Researcher: The target is a DUF1330 domain-containing protein from Pseudomonadota.

Its sequence: MKGYLVLDFSITDFNVFKEYIEKIPQFIHQHGGKYIVQGVVPETMEGDWSPERLVILEFPSPEKAKAFLKDPDAQPLFAIRHDSTKSQLILLKDATRALQYYRDQPVT

The starting antibody Fv, with heavy (HC) and light (LC) chains each numbered sequentially: VH: QVQLQESGAGLVKPSETLSLTCGVAGGSIEGKTWSWIRQPPGKGLEWIGEIYPLKITVYNPSLKSRVTISVDTSKSQFSLKLSSVTAADTAVYYCARKSFTMKTSSYFAYWGQGTLVTVSS VL: DIQMTQSPSILSASVGDRVTITCRASQSVGNYLAWYQQKPGKAPTLVIYDATKLQSGVPSRFSGTESGTEFTLTISSLQPDDFATYYCQQDKSSPLTFGQGTKLEIK

Predicted starting complex, target first:
């Protein structure tokens, strides 16, 4: 079961932010993660949510995603992101399970 | 072993757009920062700009209204467009990759061989 | 913008000499400074990163120092292969800037 991190962020200070974006990919890779949405500018289809940039990371499991977030060596980089962006981050734990549920349902 | 190779027209007419492509071999283009640097004949190095992961671009303020840097992951290439060129844009153009570790600043360890672009009538 | 000012612009020296090239930043760049060597018709090559650290494969006669906003590149015993133009570069603050270069010529 895959784990997904969804990051909604806007950059407030690029000179500070650049260290994060240059270095964080190695920590993502070390925990088996990869970008599946690479900071695209989303189009709002309904409602007031208008993120400047959206990132989705896929990890082999939710536990791997949490291990990435708790990595002591990555904490200075997360602090840089917090100081240089306005950002929100969530974990999706059951994305592939939802697809499996629909496949198993009888067609009515 | 990352290898970079510039390509594009070596002669551009004034007021037209300079367009260059850098082919990237021997490594992934994704998750890296890719830069363009130029050098007018007999002069020093001038940073043009770069594209960071997540397609975030940063340009030299002296050029920014005329510069576009982009990446094409399917072709393992990144590109430079410089609009409205003049004779002052005549230079050798280099593509480069920024390198770094957790304990280092960013620096350019990988450069293309450079390509001369001449702006002339 | 952070200006990087190199001195001298041209340095004439003989094989075996100890030479020093200076780079001064207009404001603090910390250790976010690199030195490059460029030979005629060739791309620059990295010599020093993090102000003082020698790039792999670069001879040990090259060294860098940092003192406040002043940085030096020293070649302890000049060799014929060291004849080149040298550039410093900062990447502490955008825009990324290079020094104007120092041409090292053999007498």
């Amino acid at each position: 079961m895959k784990g997904y991190l969804v990051l909604d962020f806007s950059i407030t200070d690029f000179n500070v932010f650049k260290e994060y974006i240059e270095k964080i990919p190695q920590f993502i890779h070390q925990h088996g993660g990869k970008y599946i949405v690479q900071g695209v500018v989303p189009e709002t289809m309904e409602g007031d949510w208008s993120p400047e940039r959206l990132v989705i990371l896929e990890f082999p499991s939710p536990e791997k995603a949490k291990a990435f977030l708790k990595d002591p060596d990555a904490q200075p980089l997360f602090a840089i992101r917090h100081d240089s962006t306005k950002s929100q981050l969530i974990l999706l734990k059951d994305a592939t399970r939802a697809l499996q549920y629909y496949r198993d349902q009888p067609v009515t | 072993q990352v290898q970079l190779q510039e390509s594009g027209a070596g002669l551009v007419k004034p007021s037209e757009t300079l367009s260059l492509t850098c082919g990237v071999a021997g490594g992934s283009i994704e998750g890296k920062t890719w830069s363009w640097i130029r050098q007018p004949p007999g002069k020093g190095l001038e940073w043009i700009g770069e594209i960071y992961p997540l397609k975030i671009t940063v340009y030299n303020p002296s050029l920014k209204s005329r510069v576009t840097i982009s990446v094409d992951t399917s072709k393992s290439q990144f590109s430079l467009k410089l609009s409205s060129v003049t004779a002052a844009d005549t230079a050798v153009y280099y593509c480069a990759r920024k390198s770094f570790t957790m304990k280092t600043s960013s620096y350019f360890a990988y450069w293309g061989q450079g390509t001369l672009v001449t702006v002339s009538s | 913008d952070i200006q990087m000012t190199q001195s001298p612009s041209i340095l004439s020296a003989s094989v075996g000499d100890r030479v020093t090239i200076t780079c001064r930043a207009s404001q603090s760049v910390g250790n976010y400074l690199a030195w490059y060597q460029q030979k005629p018709g060739k791309a620059p090559t990295l010599v020093i990163y993090d102000a003082t650290k020698l790039q792999s494969g670069v001879p040990s006669r090259f060294s860098g120092t940092e003192s406040g906003t002043e940085f030096t590149l020293t070649i302890s015993s000049l060799q014929p292969d060291d004849f080149a133009t040298y550039y410093c570069q900062q990447d502490k603050s955008s825009p990324l800037t290079f020094g104007q270069g120092t041409k090292l010529e053999i007498k």

Modeller: All structures and binding effects here are computed rather than measured.

Researcher: Does HC F100R + LC S94E compromise binding relative to the start?

Modeller: Yes, predicted binding drops, so the start remains the current lead. HC R100 keeps the phenylalanine's contacts with target E22 and K23 and adds a salt bridge to E22, but brings positive charge near K23. LC E94 trades a backbone hydrogen bond to target N15 for a salt bridge with K18. Meanwhile, LC D91 loses its bonds to K18, and HC T104 its bond to K23. The new charge pairs may not repay those losses, though neither substitution can be blamed alone.

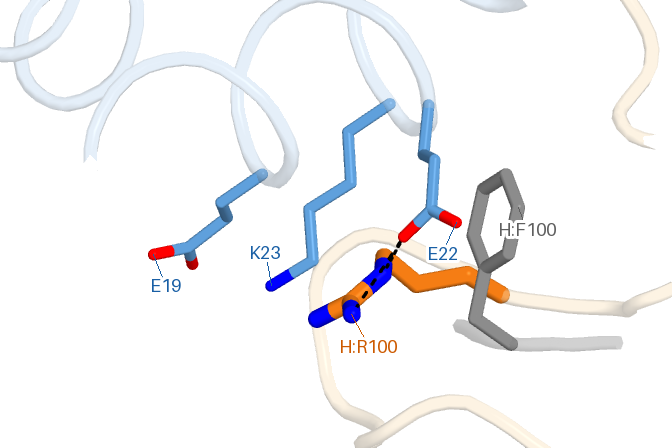
HC F100R beside target E19, E22 and K23, with the old side chain gray, the new one orange and target residues blue. Throughout, dashed lines are the polar contacts of just the one model drawn; the text counts only contacts that most of the models share.

Researcher: Where does HC Y52P + HC T104S stand relative to the current lead?

Modeller: Behind it in predicted binding. HC Y52 lies against target F14, K18, I21 and E22, all helical residues, whereas proline reaches only I21. Nearby, HC P53 loses target I21 and HC I56 loses F14, although HC L54 gains F17. HC S104 keeps the backbone hydrogen bond to target K23, so the missing aromatic ring is the likelier cause, but the pair doesn't isolate it.

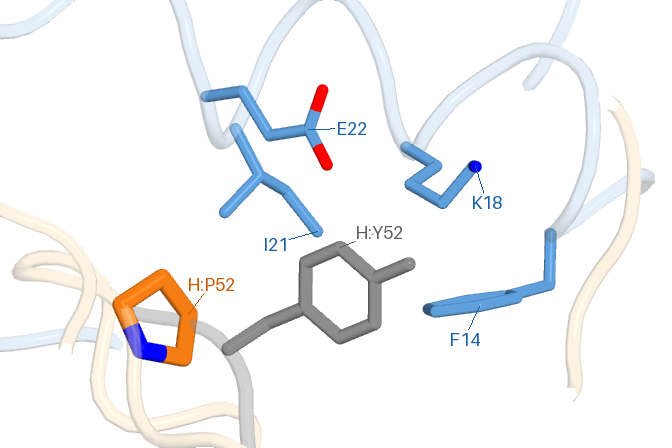
HC Y52P with target F14, K18, I21 and E22.

Researcher: Would ordering LC S94T give me a better binder than I have now?

Modeller: Yes, a far better one is predicted, and it becomes the current lead. Serine makes a backbone hydrogen bond to target N15. Threonine retains it, adds a second hydrogen bond to N15 and rests against target F14. Its extra methyl group plausibly suits a spot where an aromatic ring adjoins a polar amide, supplying nonpolar surface without giving up the hydroxyl.

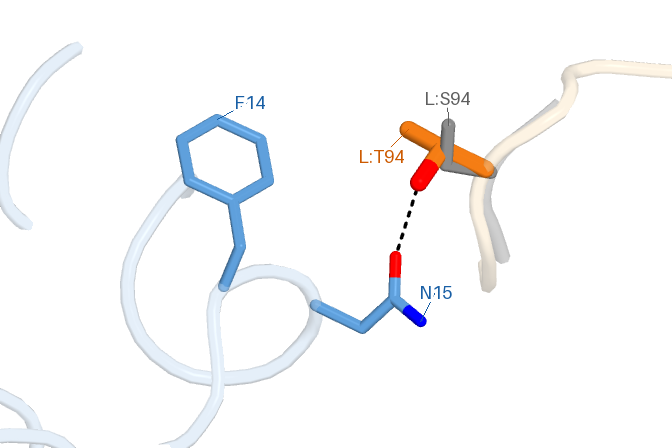
LC S94T with target F14 and N15.

Researcher: Say whether adding LC K92S raises binding.

Modeller: It doesn't; it lowers predicted binding sharply. Lysine and serine both only graze target N15 and K18, and the one change elsewhere is an added backbone hydrogen bond between HC M102 and target K23. The contacts don't explain this drop.

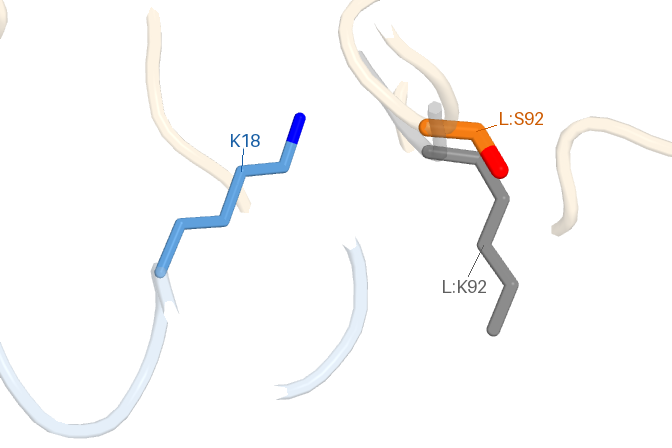
LC K92S beside target K18.

Researcher: How's binding affected by LC S93G?

Modeller: Very negatively, in the prediction. LC S93 hydrogen-bonds to target N15, while glycine only brushes N15 and K18. HC P53 also loses its contact with target P25. Removing the side chain may cost both a hold on N15 and some stiffness in the third LC binding loop, since glycine allows the backbone more freedom.

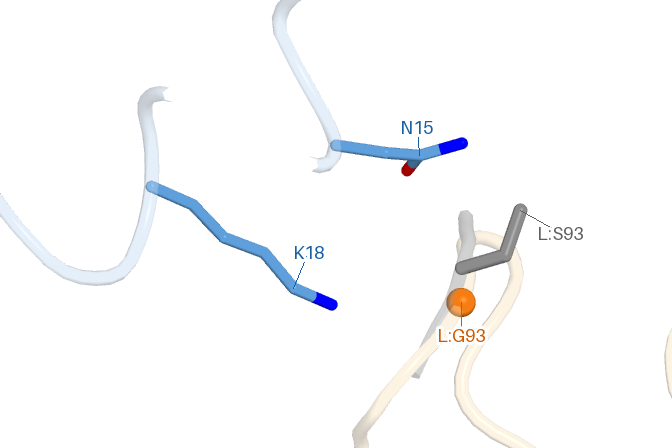
LC S93G with target N15 and K18.

Researcher: Comment on whether HC M102P + LC T94D favours or disfavours binding.

Modeller: It strongly disfavours modelled binding. In the current lead, HC M102 nestles against target K23, Q26, F27 and L77, and LC T94 engages F14 and N15. The mutant can't be placed reliably, so its contacts are unknown. Proline could distort the third HC loop, and aspartate could be a poor neighbour for target F14, but both ideas are conjecture.

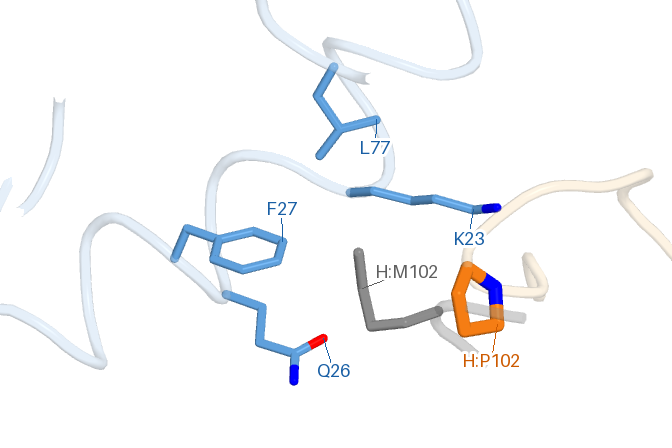
HC M102P laid onto the earlier design's pose, with target K23, Q26, F27 and L77.

Researcher: Does HC L54Q compromise binding relative to the current lead?

Modeller: Yes, severely, by the prediction. The leucine sits among target F9, I21, Y35, Q38, G39 and V55, a largely nonpolar patch where helix meets strands. Glutamine keeps only I21 and Y35, with a hydrogen bond to the latter. Elsewhere, LC Y32 and LC T94 gain contacts while HC P53 and HC I56 lose some. A polar amide appears to be a poor replacement for leucine's hydrophobic fit, even when it finds a partner.

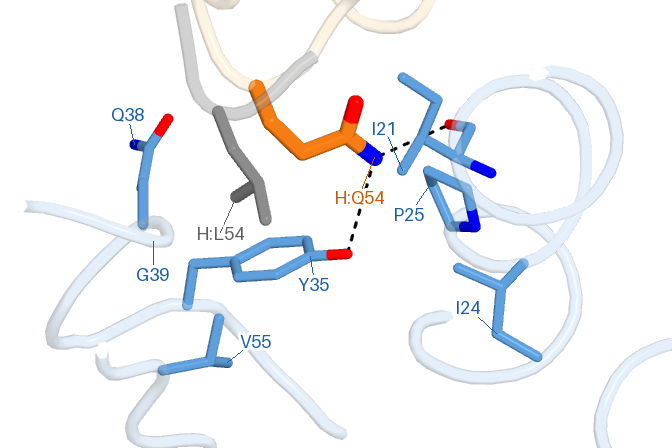
HC L54Q among target I21, I24, P25, Y35, Q38, G39 and V55.

Researcher: And where does HC L54R stand against the current lead?

Modeller: Far behind in computed binding. No dependable arrangement of the complex emerges, so I can't say what arginine touches. A long, charged side chain probably fits badly in the patch around target I21, Y35 and V55. Together with glutamine, it suggests that this site prefers a nonpolar residue.

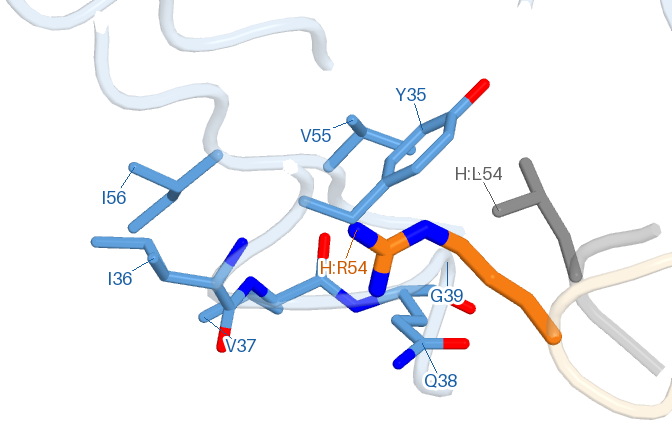
HC L54R laid onto the earlier design's pose, near target Y35, Q38, G39 and V55.

Researcher: Would I get a better binder by ordering HC G31F?

Modeller: Yes, a better one is expected, and HC G31F joins LC S94T in the current lead. Glycine hardly reaches target E22 and P25, whereas phenylalanine spreads across P25, H29, Y35 and Q38. HC T33 also gains a hydrogen bond to target E22, though HC P53 loses P25 and HC I56 loses F17. The ring likely helps by covering a surface of proline and aromatic side chains that glycine leaves open.

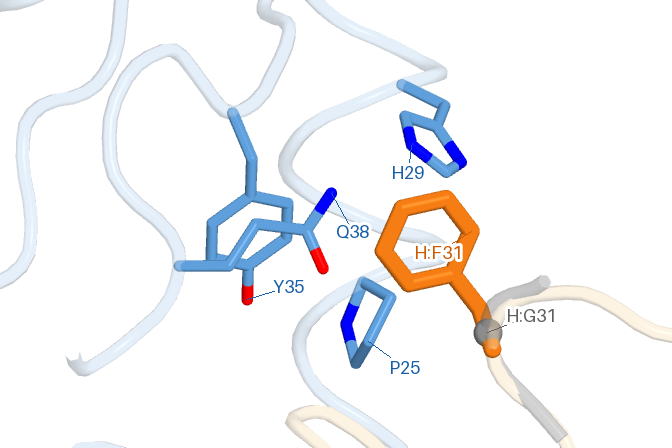
HC G31F with target P25, H29, Y35 and Q38.

Researcher: Say whether LC Y32K + LC S93N raises binding.

Modeller: It does in the prediction, and both substitutions are carried forward. LC residue 32 only skims target E19 as either tyrosine or lysine, although a positive charge might benefit from that acidic neighbour. LC N93 leans on target N15 where serine made a hydrogen bond, so that bond seems dispensable here. These contacts don't clearly explain the gain, and neither substitution can take the credit alone.

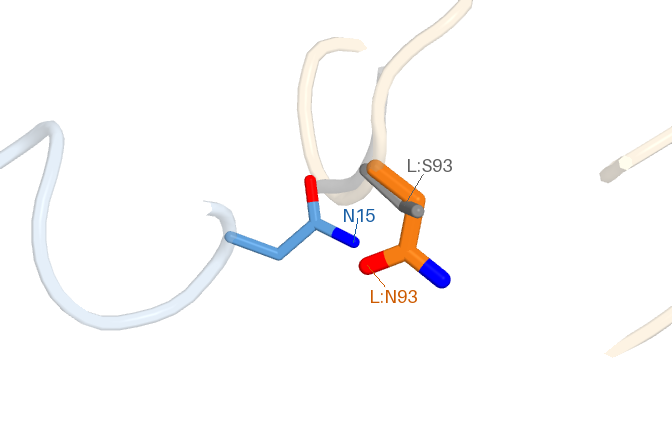
LC S93N beside target N15.

Researcher: How's binding affected by LC D91E?

Modeller: It isn't, really; predicted binding is about the same, so LC D91 stays. Both acids make a salt bridge and a backbone hydrogen bond with target K18. The flexible lysine can presumably accommodate an extra methylene in its partner while the charge is preserved.

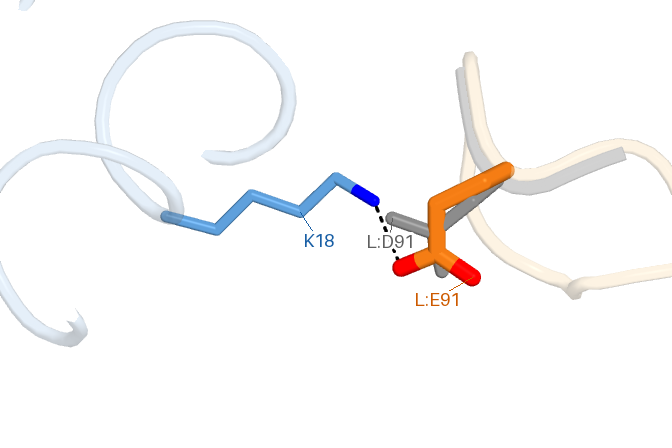
LC D91E beside target K18.

Researcher: Comment on whether HC Y52T + HC T101E favours or disfavours binding.

Modeller: It heavily disfavours predicted binding. HC T52 holds on to target F14 and I21 but gives up the tyrosine's contacts with K18 and E22. HC residue 101 scarcely meets target K23 before or after. HC P53 gains a backbone hydrogen bond to target Q38, but HC E50 now sits near the similarly charged E22. Reduced coverage of the helix and charge repulsion could both contribute, and a cost from HC T101E can't be excluded.

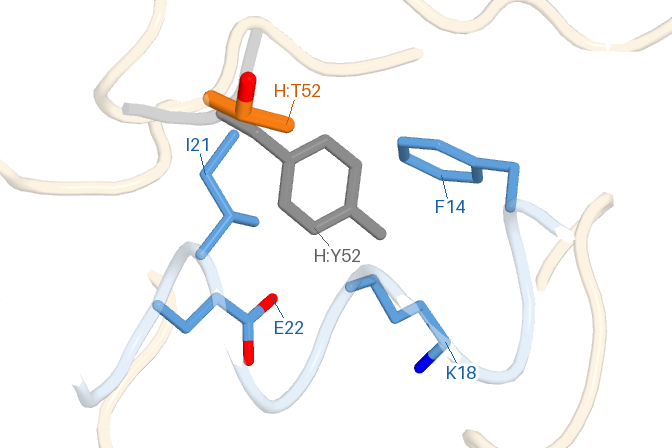
HC Y52T with target F14, K18, I21 and E22.

Researcher: Does HC K98F + LC D91W compromise binding?

Modeller: Yes, the modelled loss is large. In the current lead, HC K98 forms a salt bridge with target E22, and LC D91 forms one with target K18. HC F98 makes no lasting contact, and LC W91 keeps only the backbone hydrogen bond. The bonds from HC T104 to target K23 and from HC S106 to E22 also disappear. This charged stretch of helix seems to need complementary charges, though the two salt bridges can't be weighed separately.

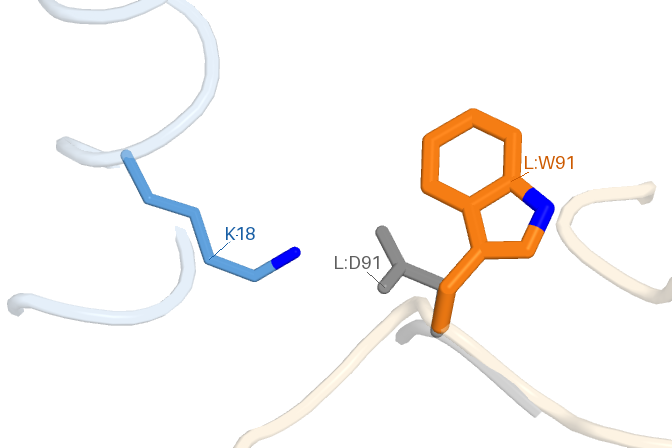
LC D91W beside target K18.

Researcher: Where does the HC F31M mutant stand relative to the current lead?

Modeller: About level in predicted binding, so phenylalanine stays. Methionine still covers target P25, Y35 and Q38 but misses H29. Elsewhere, LC K32 gains a salt bridge with target E19 and HC P53 reaches P25, while HC T33 loses its bond to E22 and HC E50 comes near that same acid. These shifts may offset one another, and a sizeable nonpolar side chain appears sufficient without being aromatic.

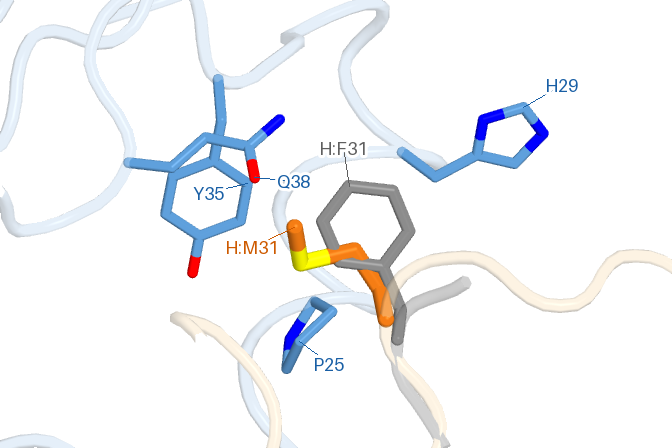
HC F31M with target P25, H29, Y35 and Q38.

Researcher: Would ordering HC E30Q give me a better binder?

Modeller: No, a roughly equivalent one is predicted, and the current lead is unchanged. The glutamate has no consistent partner on the target, and glutamine only grazes target Q38. The position seems too peripheral for removing its charge to matter much.

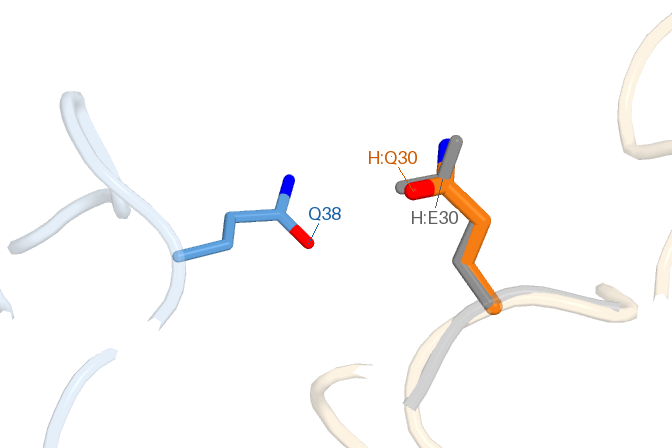
HC E30Q beside target Q38.

Researcher: Say whether HC P53M raises binding.

Modeller: It doesn't; computed binding falls. Proline touches target I21 and E22, while methionine reaches I21, P25 and Y35. HC L54 even gains contact with target G39 and a backbone hydrogen bond to target R53, but HC T33 loses its bond to E22. The looser hold on E22, or the loss of proline's constraint on the loop, may outweigh the added contacts.

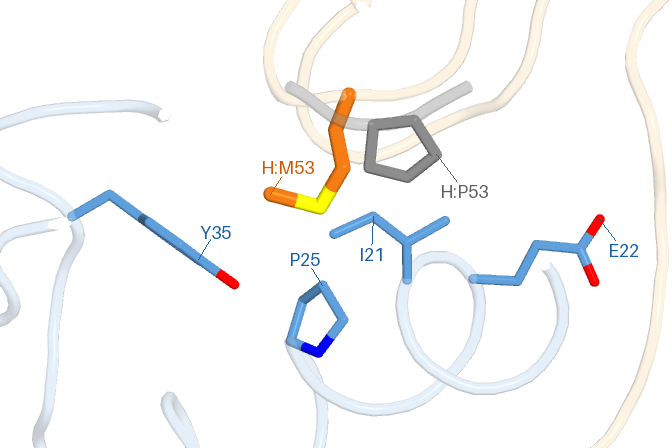
HC P53M with target I21, E22, P25 and Y35.

Researcher: How's binding affected by HC Y52M?

Modeller: Negatively, according to the prediction. Methionine preserves the contacts with target F14, K18 and I21 but loses E22. HC P53 gains target P25, while HC E50 ends up near E22, acid against acid. Proline and threonine at HC 52 also miss E22, and this single substitution supports the idea that tyrosine's broad reach along the helix matters.

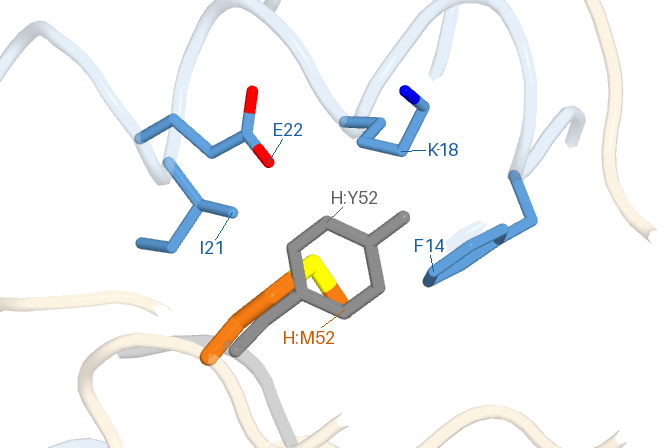
HC Y52M with target F14, K18, I21 and E22.

Researcher: Which design is best overall?

Modeller: The one carrying HC G31F + LC Y32K + LC S93N + LC S94T. It is predicted to bind far better than the start, and its interface is modelled with confidence.

Its sequence: VH: QVQLQESGAGLVKPSETLSLTCGVAGGSIEFKTWSWIRQPPGKGLEWIGEIYPLKITVYNPSLKSRVTISVDTSKSQFSLKLSSVTAADTAVYYCARKSFTMKTSSYFAYWGQGTLVTVSS VL: DIQMTQSPSILSASVGDRVTITCRASQSVGNKLAWYQQKPGKAPTLVIYDATKLQSGVPSRFSGTESGTEFTLTISSLQPDDFATYYCQQDKNTPLTFGQGTKLEIK

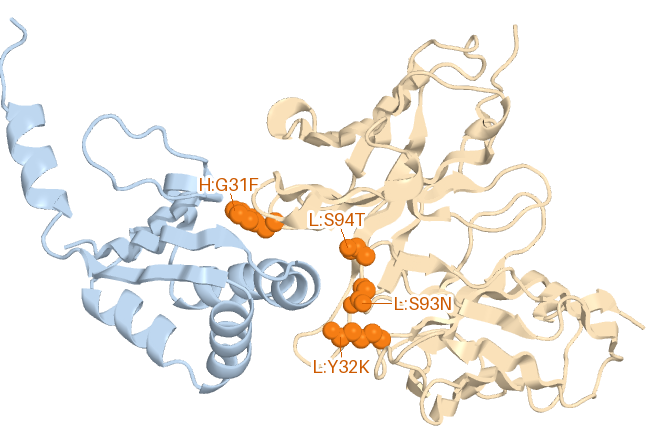
The whole final complex, with the target pale blue, the binder pale orange and side chains that differ from the start as orange spheres.

Researcher: What does this target want from a binder?

Modeller: The predictions favour nonpolar coverage from the first two HC loops. That means tyrosine at HC 52 across target F14, K18, I21 and E22, proline at HC 53, and leucine at HC 54 against target I21, Y35 and Q38. At HC 31, either phenylalanine or methionine serves to cover target P25, Y35 and Q38.

They also favour matching the helix's charges, with lysine at HC 98 for target E22 and either acid at LC 91 for target K18. HC F100 and HC M102 flank target K23 and are worth keeping, although the evidence for them, as for HC K98, comes only from paired substitutions. Around target N15, the clearest preference is threonine at LC 94. Asparagine at LC 93 is favoured together with lysine at LC 32, and LC K92 is best retained despite its faint contacts.

The predictions argue against polar or charged residues at HC 54, smaller side chains at HC 52, glycine at LC 93, and replacing both salt-bridging residues with aromatics. A new hydrogen bond or salt bridge is no guarantee of better predicted binding when existing contacts are lost along with it.